Tuning a nanobody against an Acetobacter toxin

A patch of loops, edged by strand and helix residues, forms the surface this nanobody covers on its target, a type II toxin-antitoxin RelE/ParE family toxin from Acetobacter. Every structure and binding change here is a computer prediction, with nothing measured in the lab.

Target sequence: MSNQPILEPPYTFKIKKDVLKTLRKLDTPIRERFLSKLMERCYSPYVPSAALRGKLAGYYKIKVGGLRLIYTVVDQKMLLLVVLIDKRENDDVYS

Starting nanobody: DVQLVESGGGLVQPGGSLRLSCAASESISSRTGMAWYRQGPGEQRELVAVISRGGKREYADSVKGRFTISRDNAKNMVYLLMSNLRPEDTAVYYCNRPAPGPWGQGTQVTVSS

Predicted structure:
């Protein structure tokens, strides 16, 4: 093996089934933007400006349009687990 | 799981500095990230700083440029150097994993003249 592999992100992601169904129904540009941002997070998933507070400590948000995608990190598996997609206007006030 | 003991808090004047320490019971070294959280009066606990397992540091906007997270893996210690402290930094400070497990007692930081 003479070639070095292209640098891959340290983390991978997994999307819960119900979230995946919702993503498939989104307009293509919105879905692509969510996936692009999620892939960026796989390089550095702990983003304090995106961190949820209180009982939701350990969860992080990705925002596109009027929606947000919520993930947590299973650090031992180097895995982002996407658990929710909802309307972002209700998130930080009531967490 | 790992037990975490925070220390180094106290009363300090605005503009002052403190260094917080976090002692882990064992085995938190290079295999996990570590983080500092804080909870101010009437506030929800919030993430303040993260140091990844690879050593990359990230900070909340409210503390960026003033706080520095570091770790000593050989001693199972995590630190938060806080400078140019402001009254709004008054809080109980906690260390944990970035995806937190059980919380310790924390250490009180009070910034007041």
């Amino acid at each position: 093996m003479s070639n070095q592999p292209i640098l891959e992100p340290p983390y991978t992601f997994k999307i819960k089934k119900d979230v995946l169904k919702t993503l498939r129904k989104l307009d293509t540009p919105i879905r692509e933007r969510f996936l692009s941002k999620l892939m960026e997070r796989c390089y550095s998933p702990y983003v304090p400006s995106a961190a949820l507070r209180g009982k939701l400590a350990g969860y992080y948000k990705i925002k596109v349009g009027g929606l947000r995608l919520i993930y947590t990190v299973v650090d031992q598996k180097m895995l982002l687990l996407v658990v929710l997609i909802d309307k972002r206007e209700n998130d930080d006030v009531y967490s | 799981d790992v037990q975490l003991v925070e220390s180094g808090g106290g009363l300090v004047q605005p503009g002052g500095s403190l260094r917080l320490s976090c002692a882990a019971s064992e085995s938190i070294s290079s295999r996990t990230g570590m983080a500092w959280y804080r909870q101010g009066p009437g506030e929800q606990r919030e993430l303040v700083a993260v140091i990844s397992r690879g050593g990359k540091r990230e900070y909340a906007d409210s503390v960026k440029g003033r706080f520095t997270i570091s770790r000593d893996n050989a001693k199972n210690m995590v630190y938060l150097l806080m400078s140019n402290l402001r009254p709004e930094d008054t809080a109980v400070y906690y260390c944990n994993r970035p995806a937190p497990g059980p919380w310790g007692q924390g250490t009180q930081v009070t910034v007041s003249s």

Numbering runs sequentially along each chain, with no antibody scheme. At the start, the nanobody's framework meets target P48, A51, R53, G54, A57 and Y60, while its CDR2 and CDR3 loops flank target Y46. Each trial makes replacements in the incumbent, the best nanobody so far.

Trial 1. Claim: P98Y, in CDR3, makes a better binder than the incumbent. Agree or disagree?

Result: Disagree; predicted binding is far worse. The proline rests against target Y46, and the variant cannot be placed reliably on the target. A bulky, aromatic tyrosine may not fit here.

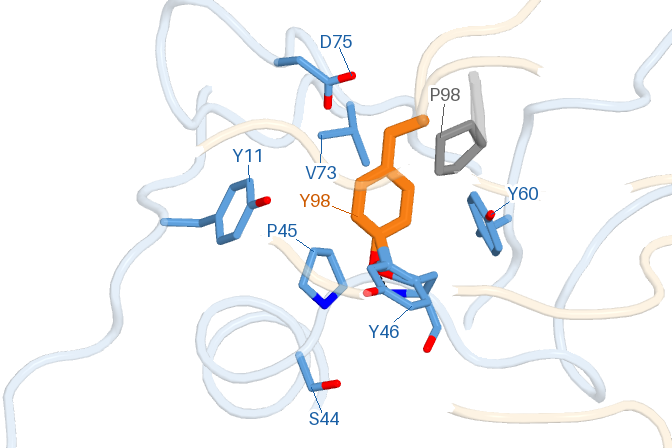
P98Y near target Y46 and Y60, with the old side chain gray, the new one orange and target residues blue. The close-ups each come from a single predicted structure, whose polar contacts are dashed; a bond that most other predictions lack is treated as absent in the text.

Trial 2. Do G33F in CDR1 and Y59F in CDR2 leave affinity intact?

Result: No, predicted affinity drops sharply. The original residues only graze target D75 and P48, respectively, and the variant's position is uncertain. Adding a ring to glycine is the more drastic change, but neither is tested alone here.

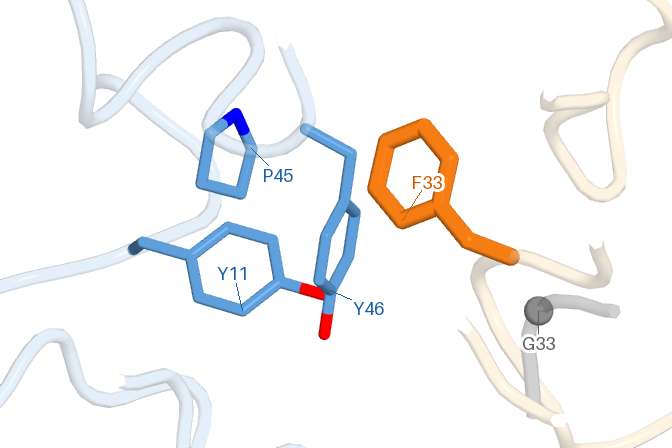
G33F near target Y11, P45 and Y46.

Trial 3. In what direction, if any, would Y59T with P98R move binding?

Result: Steeply downward, by prediction. A long, charged arginine replaces the compact ring beside target Y46, while the binder loses an aromatic near target P48. No dependable complex emerges to separate their effects.

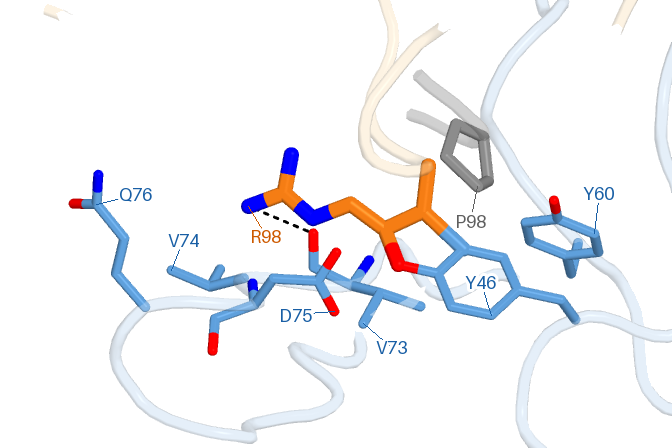
P98R near target Y46, Y60 and D75.

Trial 4. Would T32N, R53I and P98I leave the nanobody binding any differently?

Result: Yes, much more weakly in the model. Binder R53, in CDR2, lies against target M78, and T32, in CDR1, skims target D75. Losing a positive charge near that aspartate could hurt, though no trustworthy pose supports the idea.

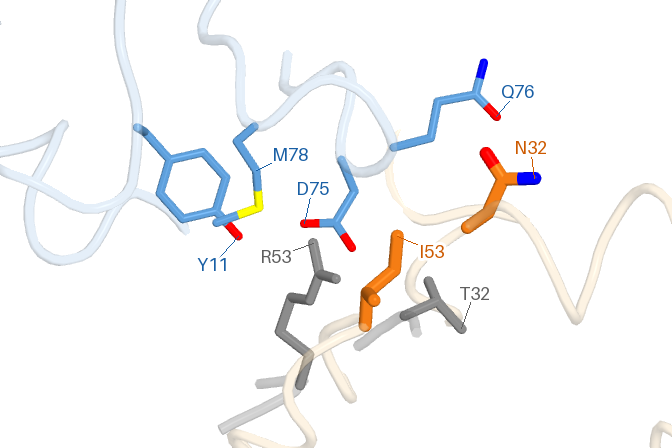
R53I and T32N near target D75, Q76 and M78.

Trial 5. Does the P100H variant outperform the incumbent?

Result: No, it is predicted to underperform. This CDR3 proline sits against target A57 and G58, and with histidine the docking becomes uncertain. Proline's rigid, nonpolar ring probably suits those small residues.

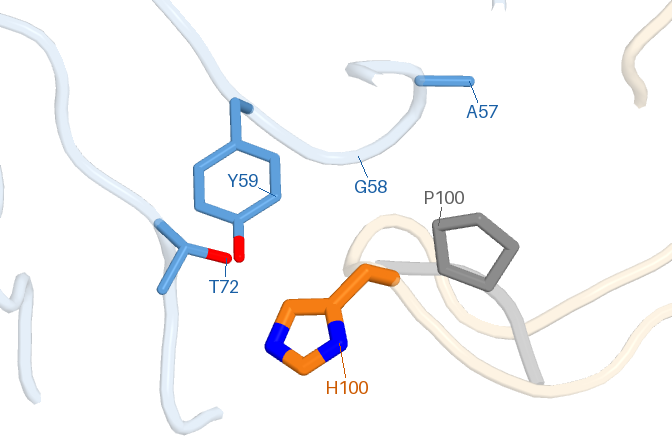
P100H near target A57 and G58.

Trial 6. Claim: G33R with P98L makes a better binder. Agree or disagree?

Result: Disagree; computed binding is far worse, with no reliable pose. Both replacements add bulk, near target D75 and Y46 respectively. Arginine could in principle pair with the aspartate, but nothing here shows it doing so.

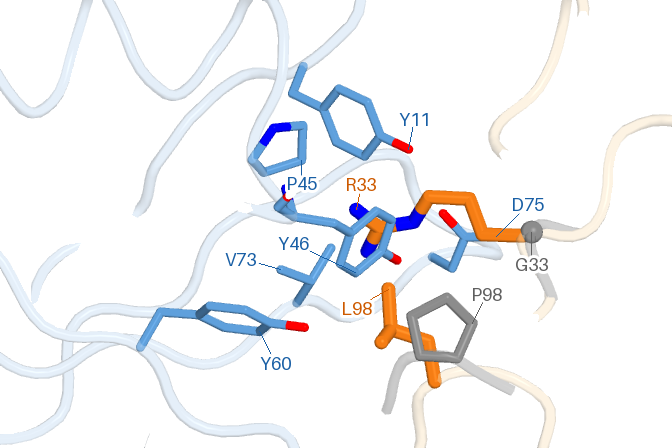
P98L and G33R, laid onto the earlier design's pose, near target Y46, Y60 and D75.

Trial 7. Do K56S and P100L leave affinity intact?

Result: No, expected affinity falls a long way. The CDR2 lysine hydrogen-bonds to target S44, which a short serine may not reach, and the proline against target A57 and G58 is gone again. The model settles on no clear arrangement.

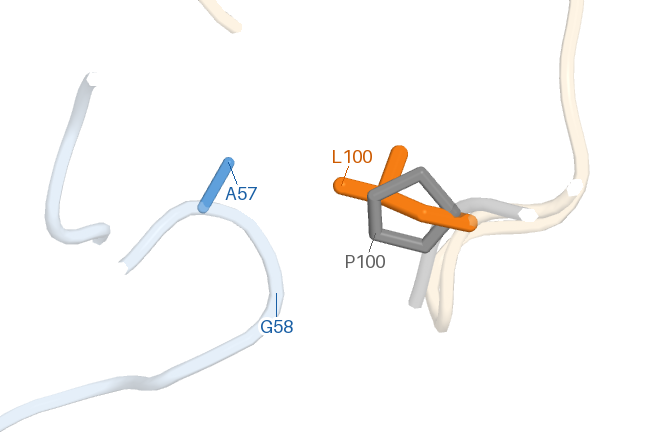
P100L near target A57 and G58.

Trial 8. Which way, if any, would R31S, R97Y and P98I move binding?

Result: Far downward, the model predicts. The arginines, in CDR1 and CDR3, brush target D75 and Q76, respectively. Removing them costs positive charge, and isoleucine changes the residue facing target Y46, but an uncertain pose leaves the cause open.

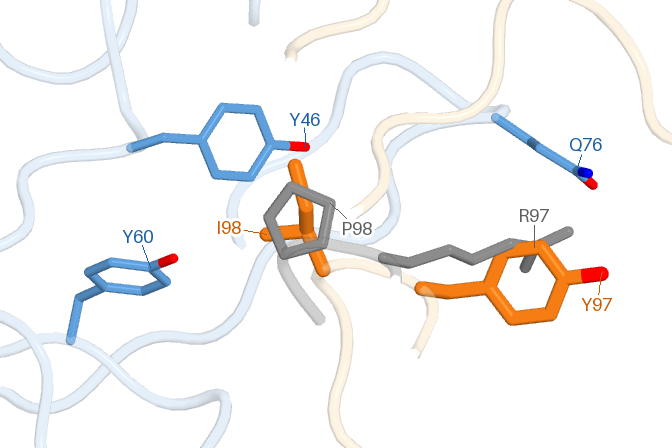
P98I and R97Y near target Y46, Y60 and Q76.

Trial 9. Would V50Y, K56N and A99F make the nanobody bind any differently?

Result: Yes, far more weakly by prediction, and without a credible pose. Large rings replace a CDR2 valine touching target Y46 and a CDR3 alanine grazing target G58 and V73. Crowding is plausible, as is losing the lysine's bond to target S44.

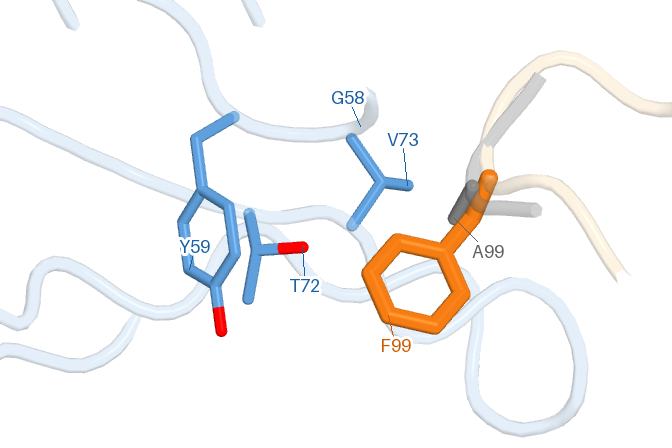
A99F near target G58, T72 and V73.

Trial 10. Does a variant with T32M, E58D and P98S outperform the incumbent?

Result: No, its computed binding is worse. Aspartate shortens the CDR2 side chain touching target P48, methionine lengthens the one near target D75, and serine offers target Y46 little surface. The placement is too doubtful to tell which matters.

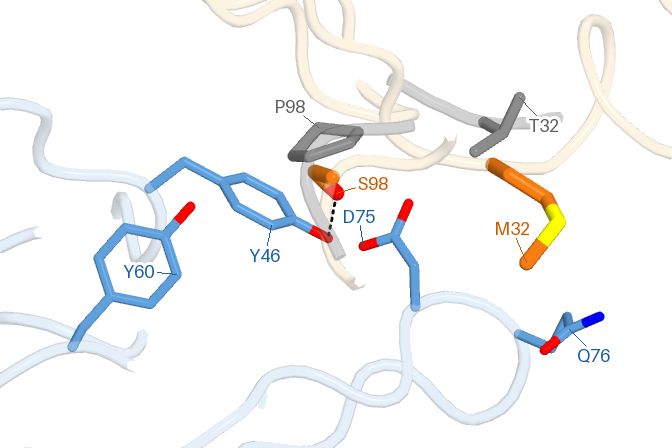
P98S and T32M near target Y46, D75 and Q76.

Trial 11. Claim: Y59P with P98N makes a better binder. Agree or disagree?

Result: Agree, it is predicted to bind better, and it becomes the incumbent. Binder N98 keeps the contact with target Y46 and also touches and hydrogen-bonds to target Y60, while binder P59 still only grazes target P48. Framework R45 and W103 gain contact with target A57, though binder E46 loses its salt bridge to target R53. Asparagine's amide, able to donate and accept hydrogen bonds, is the likelier contributor, but it is not isolated.

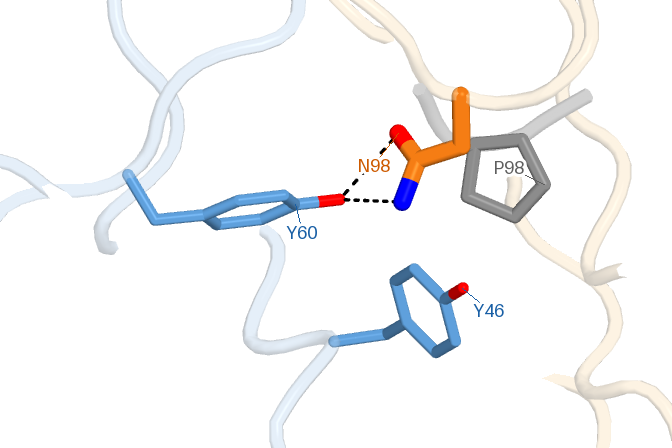
P98N near target Y46 and Y60.

Trial 12. Does G33A leave affinity intact?

Result: Predicted affinity actually increases, and alanine is carried forward. It retains the backbone hydrogen bond that glycine makes to target D75 in the incumbent, and adds contact with target Y46. Binder T32 settles against target D75, and the framework salt bridge returns. A methyl group seems to fill a small gap beside the tyrosine.

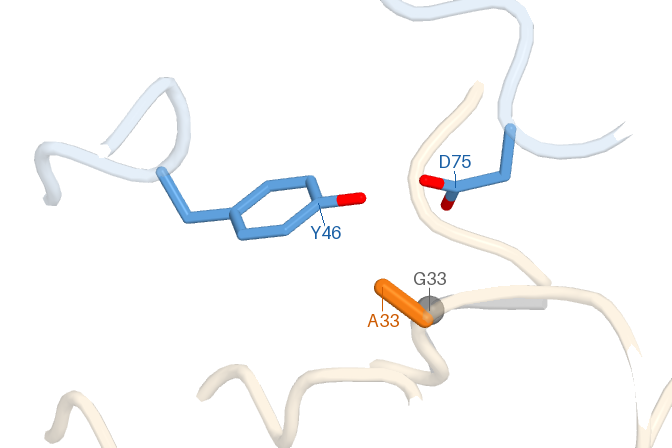
G33A near target Y46 and D75.

Trial 13. In what direction, if any, would T32N with P100I move binding?

Result: Sharply downward in the prediction. Binder residue 32 switches its hydrogen bond from target D75 to Q76. The isoleucine gives up proline's contacts with target G58 and Y59 and only skims target V73, while binder N98 loses its hold on target Y60. CDR3 appears to shift, though either replacement could be responsible.

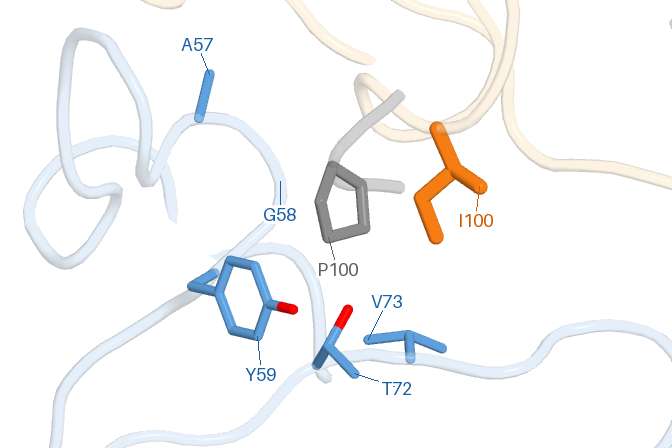
P100I near target G58, Y59 and V73.

Trial 14. Would R53K, P59Y and A99P leave the nanobody binding any differently?

Result: Yes, more strongly according to the model, and all three are kept, restoring the original binder Y59. Binder K53 leaves target M78 but stays against D75 and gains a backbone hydrogen bond to it, as binder T32 and A33 let go of that aspartate. Binder P99 meets target V74, and binder N98 bonds to target T72. In CDR2, K56 bonds to target S44 and E58 reaches target Y46. Proline may stiffen CDR3 in a useful shape, but the credit cannot be divided.

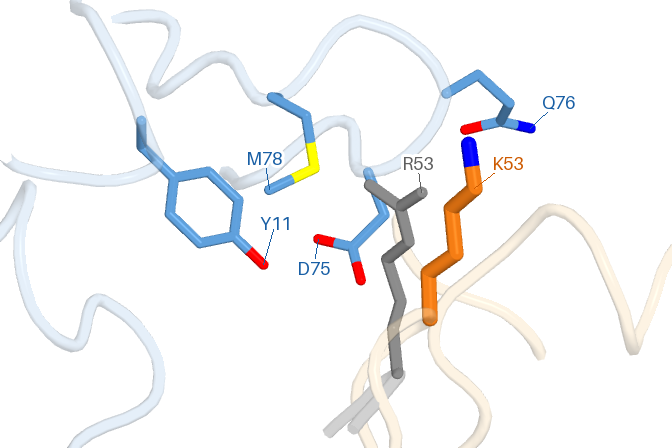
R53K near target D75, Q76 and M78.

Trial 15. Does a variant with S52L, K53V and E58D outperform the incumbent?

Result: No, it is predicted to fall far short and has no dependable pose. All three alter CDR2 contacts: serine with target Y46, lysine with D75, and glutamate with Y46 and P48. Leucine may crowd the tyrosine, or the shorter side chains may lose their reach.

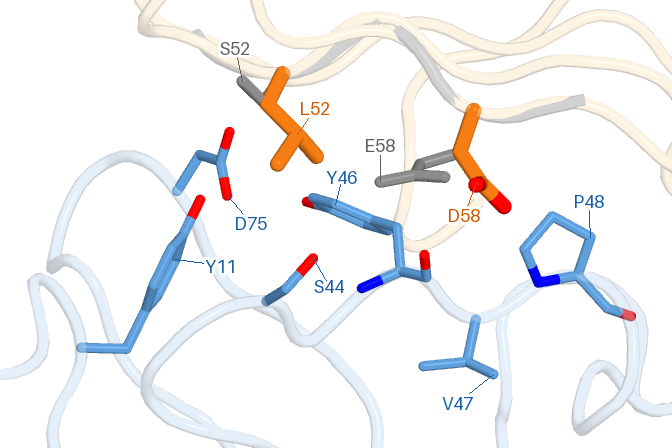
E58D and S52L, laid onto the earlier design's pose, near target Y46 and P48.

Trial 16. Claim: Y59E makes a better binder. Agree or disagree?

Result: Disagree; predicted binding is about equal, so the incumbent stays. Tyrosine and glutamate alike hardly reach target P48, which probably explains why even a new charge matters so little.

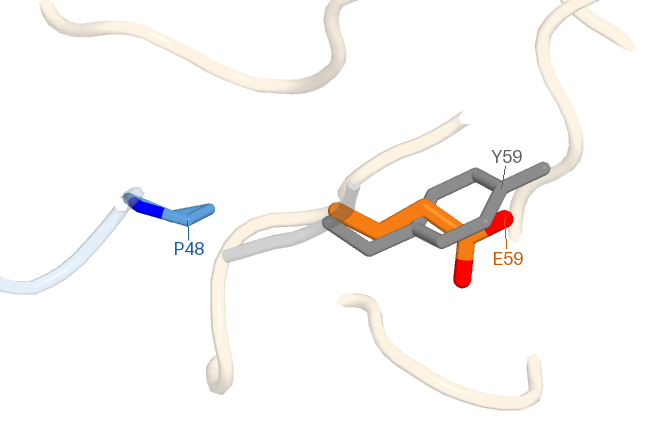
Y59E near target P48.

Trial 17. Does A33F leave affinity intact?

Result: No, modelled affinity drops steeply. Phenylalanine touches target Y46 and D75 and forms a backbone hydrogen bond to the latter, but binder S52 loses target Y46 and binder K53 loses target D75. The ring apparently makes its own contacts by displacing CDR2.

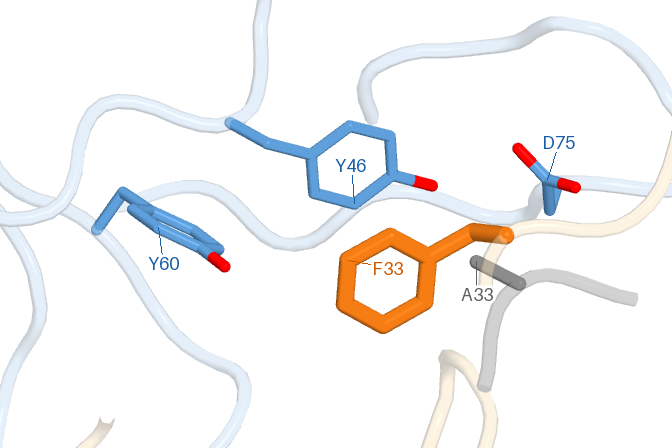
A33F near target Y46, Y60 and D75.

Trial 18. Which way, if any, would N98H move binding?

Result: A long way downward, by prediction. Histidine keeps target Y46, reaches G58 and hydrogen-bonds to Y60, but forfeits asparagine's bonds to target T72 and the V73 backbone. Binder P99 also leaves target V74. The ring seems unable to reproduce the amide's geometry against this strand.

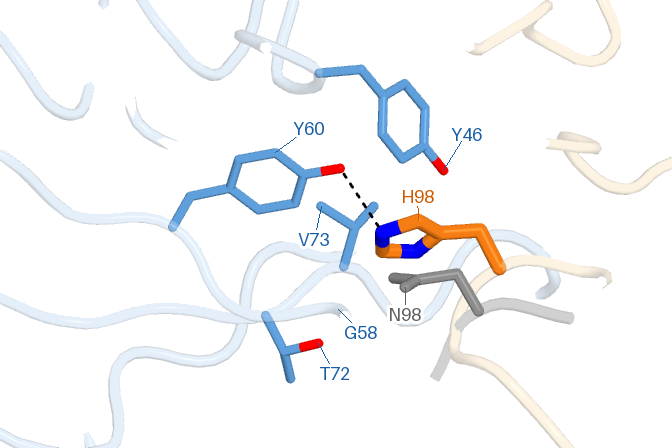
N98H near target Y46, Y60, T72 and V73.

The best design is the one from trial 14. It differs from the start by G33A, R53K, P98N and A99P, is predicted to bind far better, and has a confidently modelled interface.

Final nanobody: DVQLVESGGGLVQPGGSLRLSCAASESISSRTAMAWYRQGPGEQRELVAVISKGGKREYADSVKGRFTISRDNAKNMVYLLMSNLRPEDTAVYYCNRNPPGPWGQGTQVTVSS

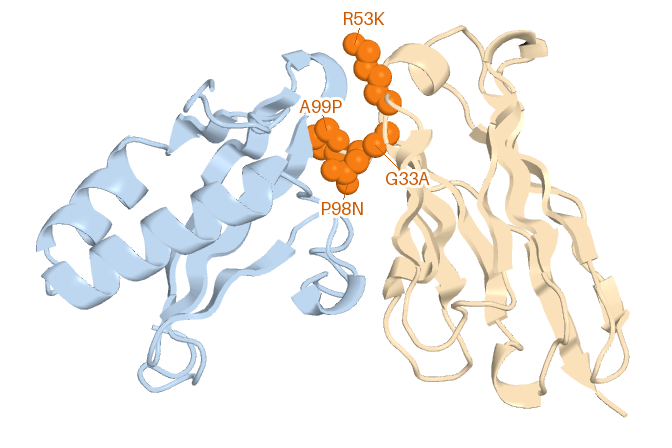
The final complex, with the target pale blue, the binder pale orange and side chains that differ from the start as orange spheres.

The predictions favor a binder that surrounds target Y46 with modest side chains, here A33, V50, S52, E58 and N98. Binder position 33 does best with alanine. Position 98 favors asparagine, whose amide can hydrogen-bond to the target's T72 and V73 strand, followed by prolines at 99 and 100 against target V74 and G58. Binder K53 meets target D75 and K56 bonds to target S44, although neither lysine is tested alone. The framework, never varied, covers target P48, A51, R53, G54, A57 and Y60, with binder E46 supplying a salt bridge.

Binder position 59 appears tolerant. The predictions argue against aromatic rings at binder positions 33 and 98, against replacing P100, and against any added bulk that wins a local contact by pushing a neighboring loop off the target.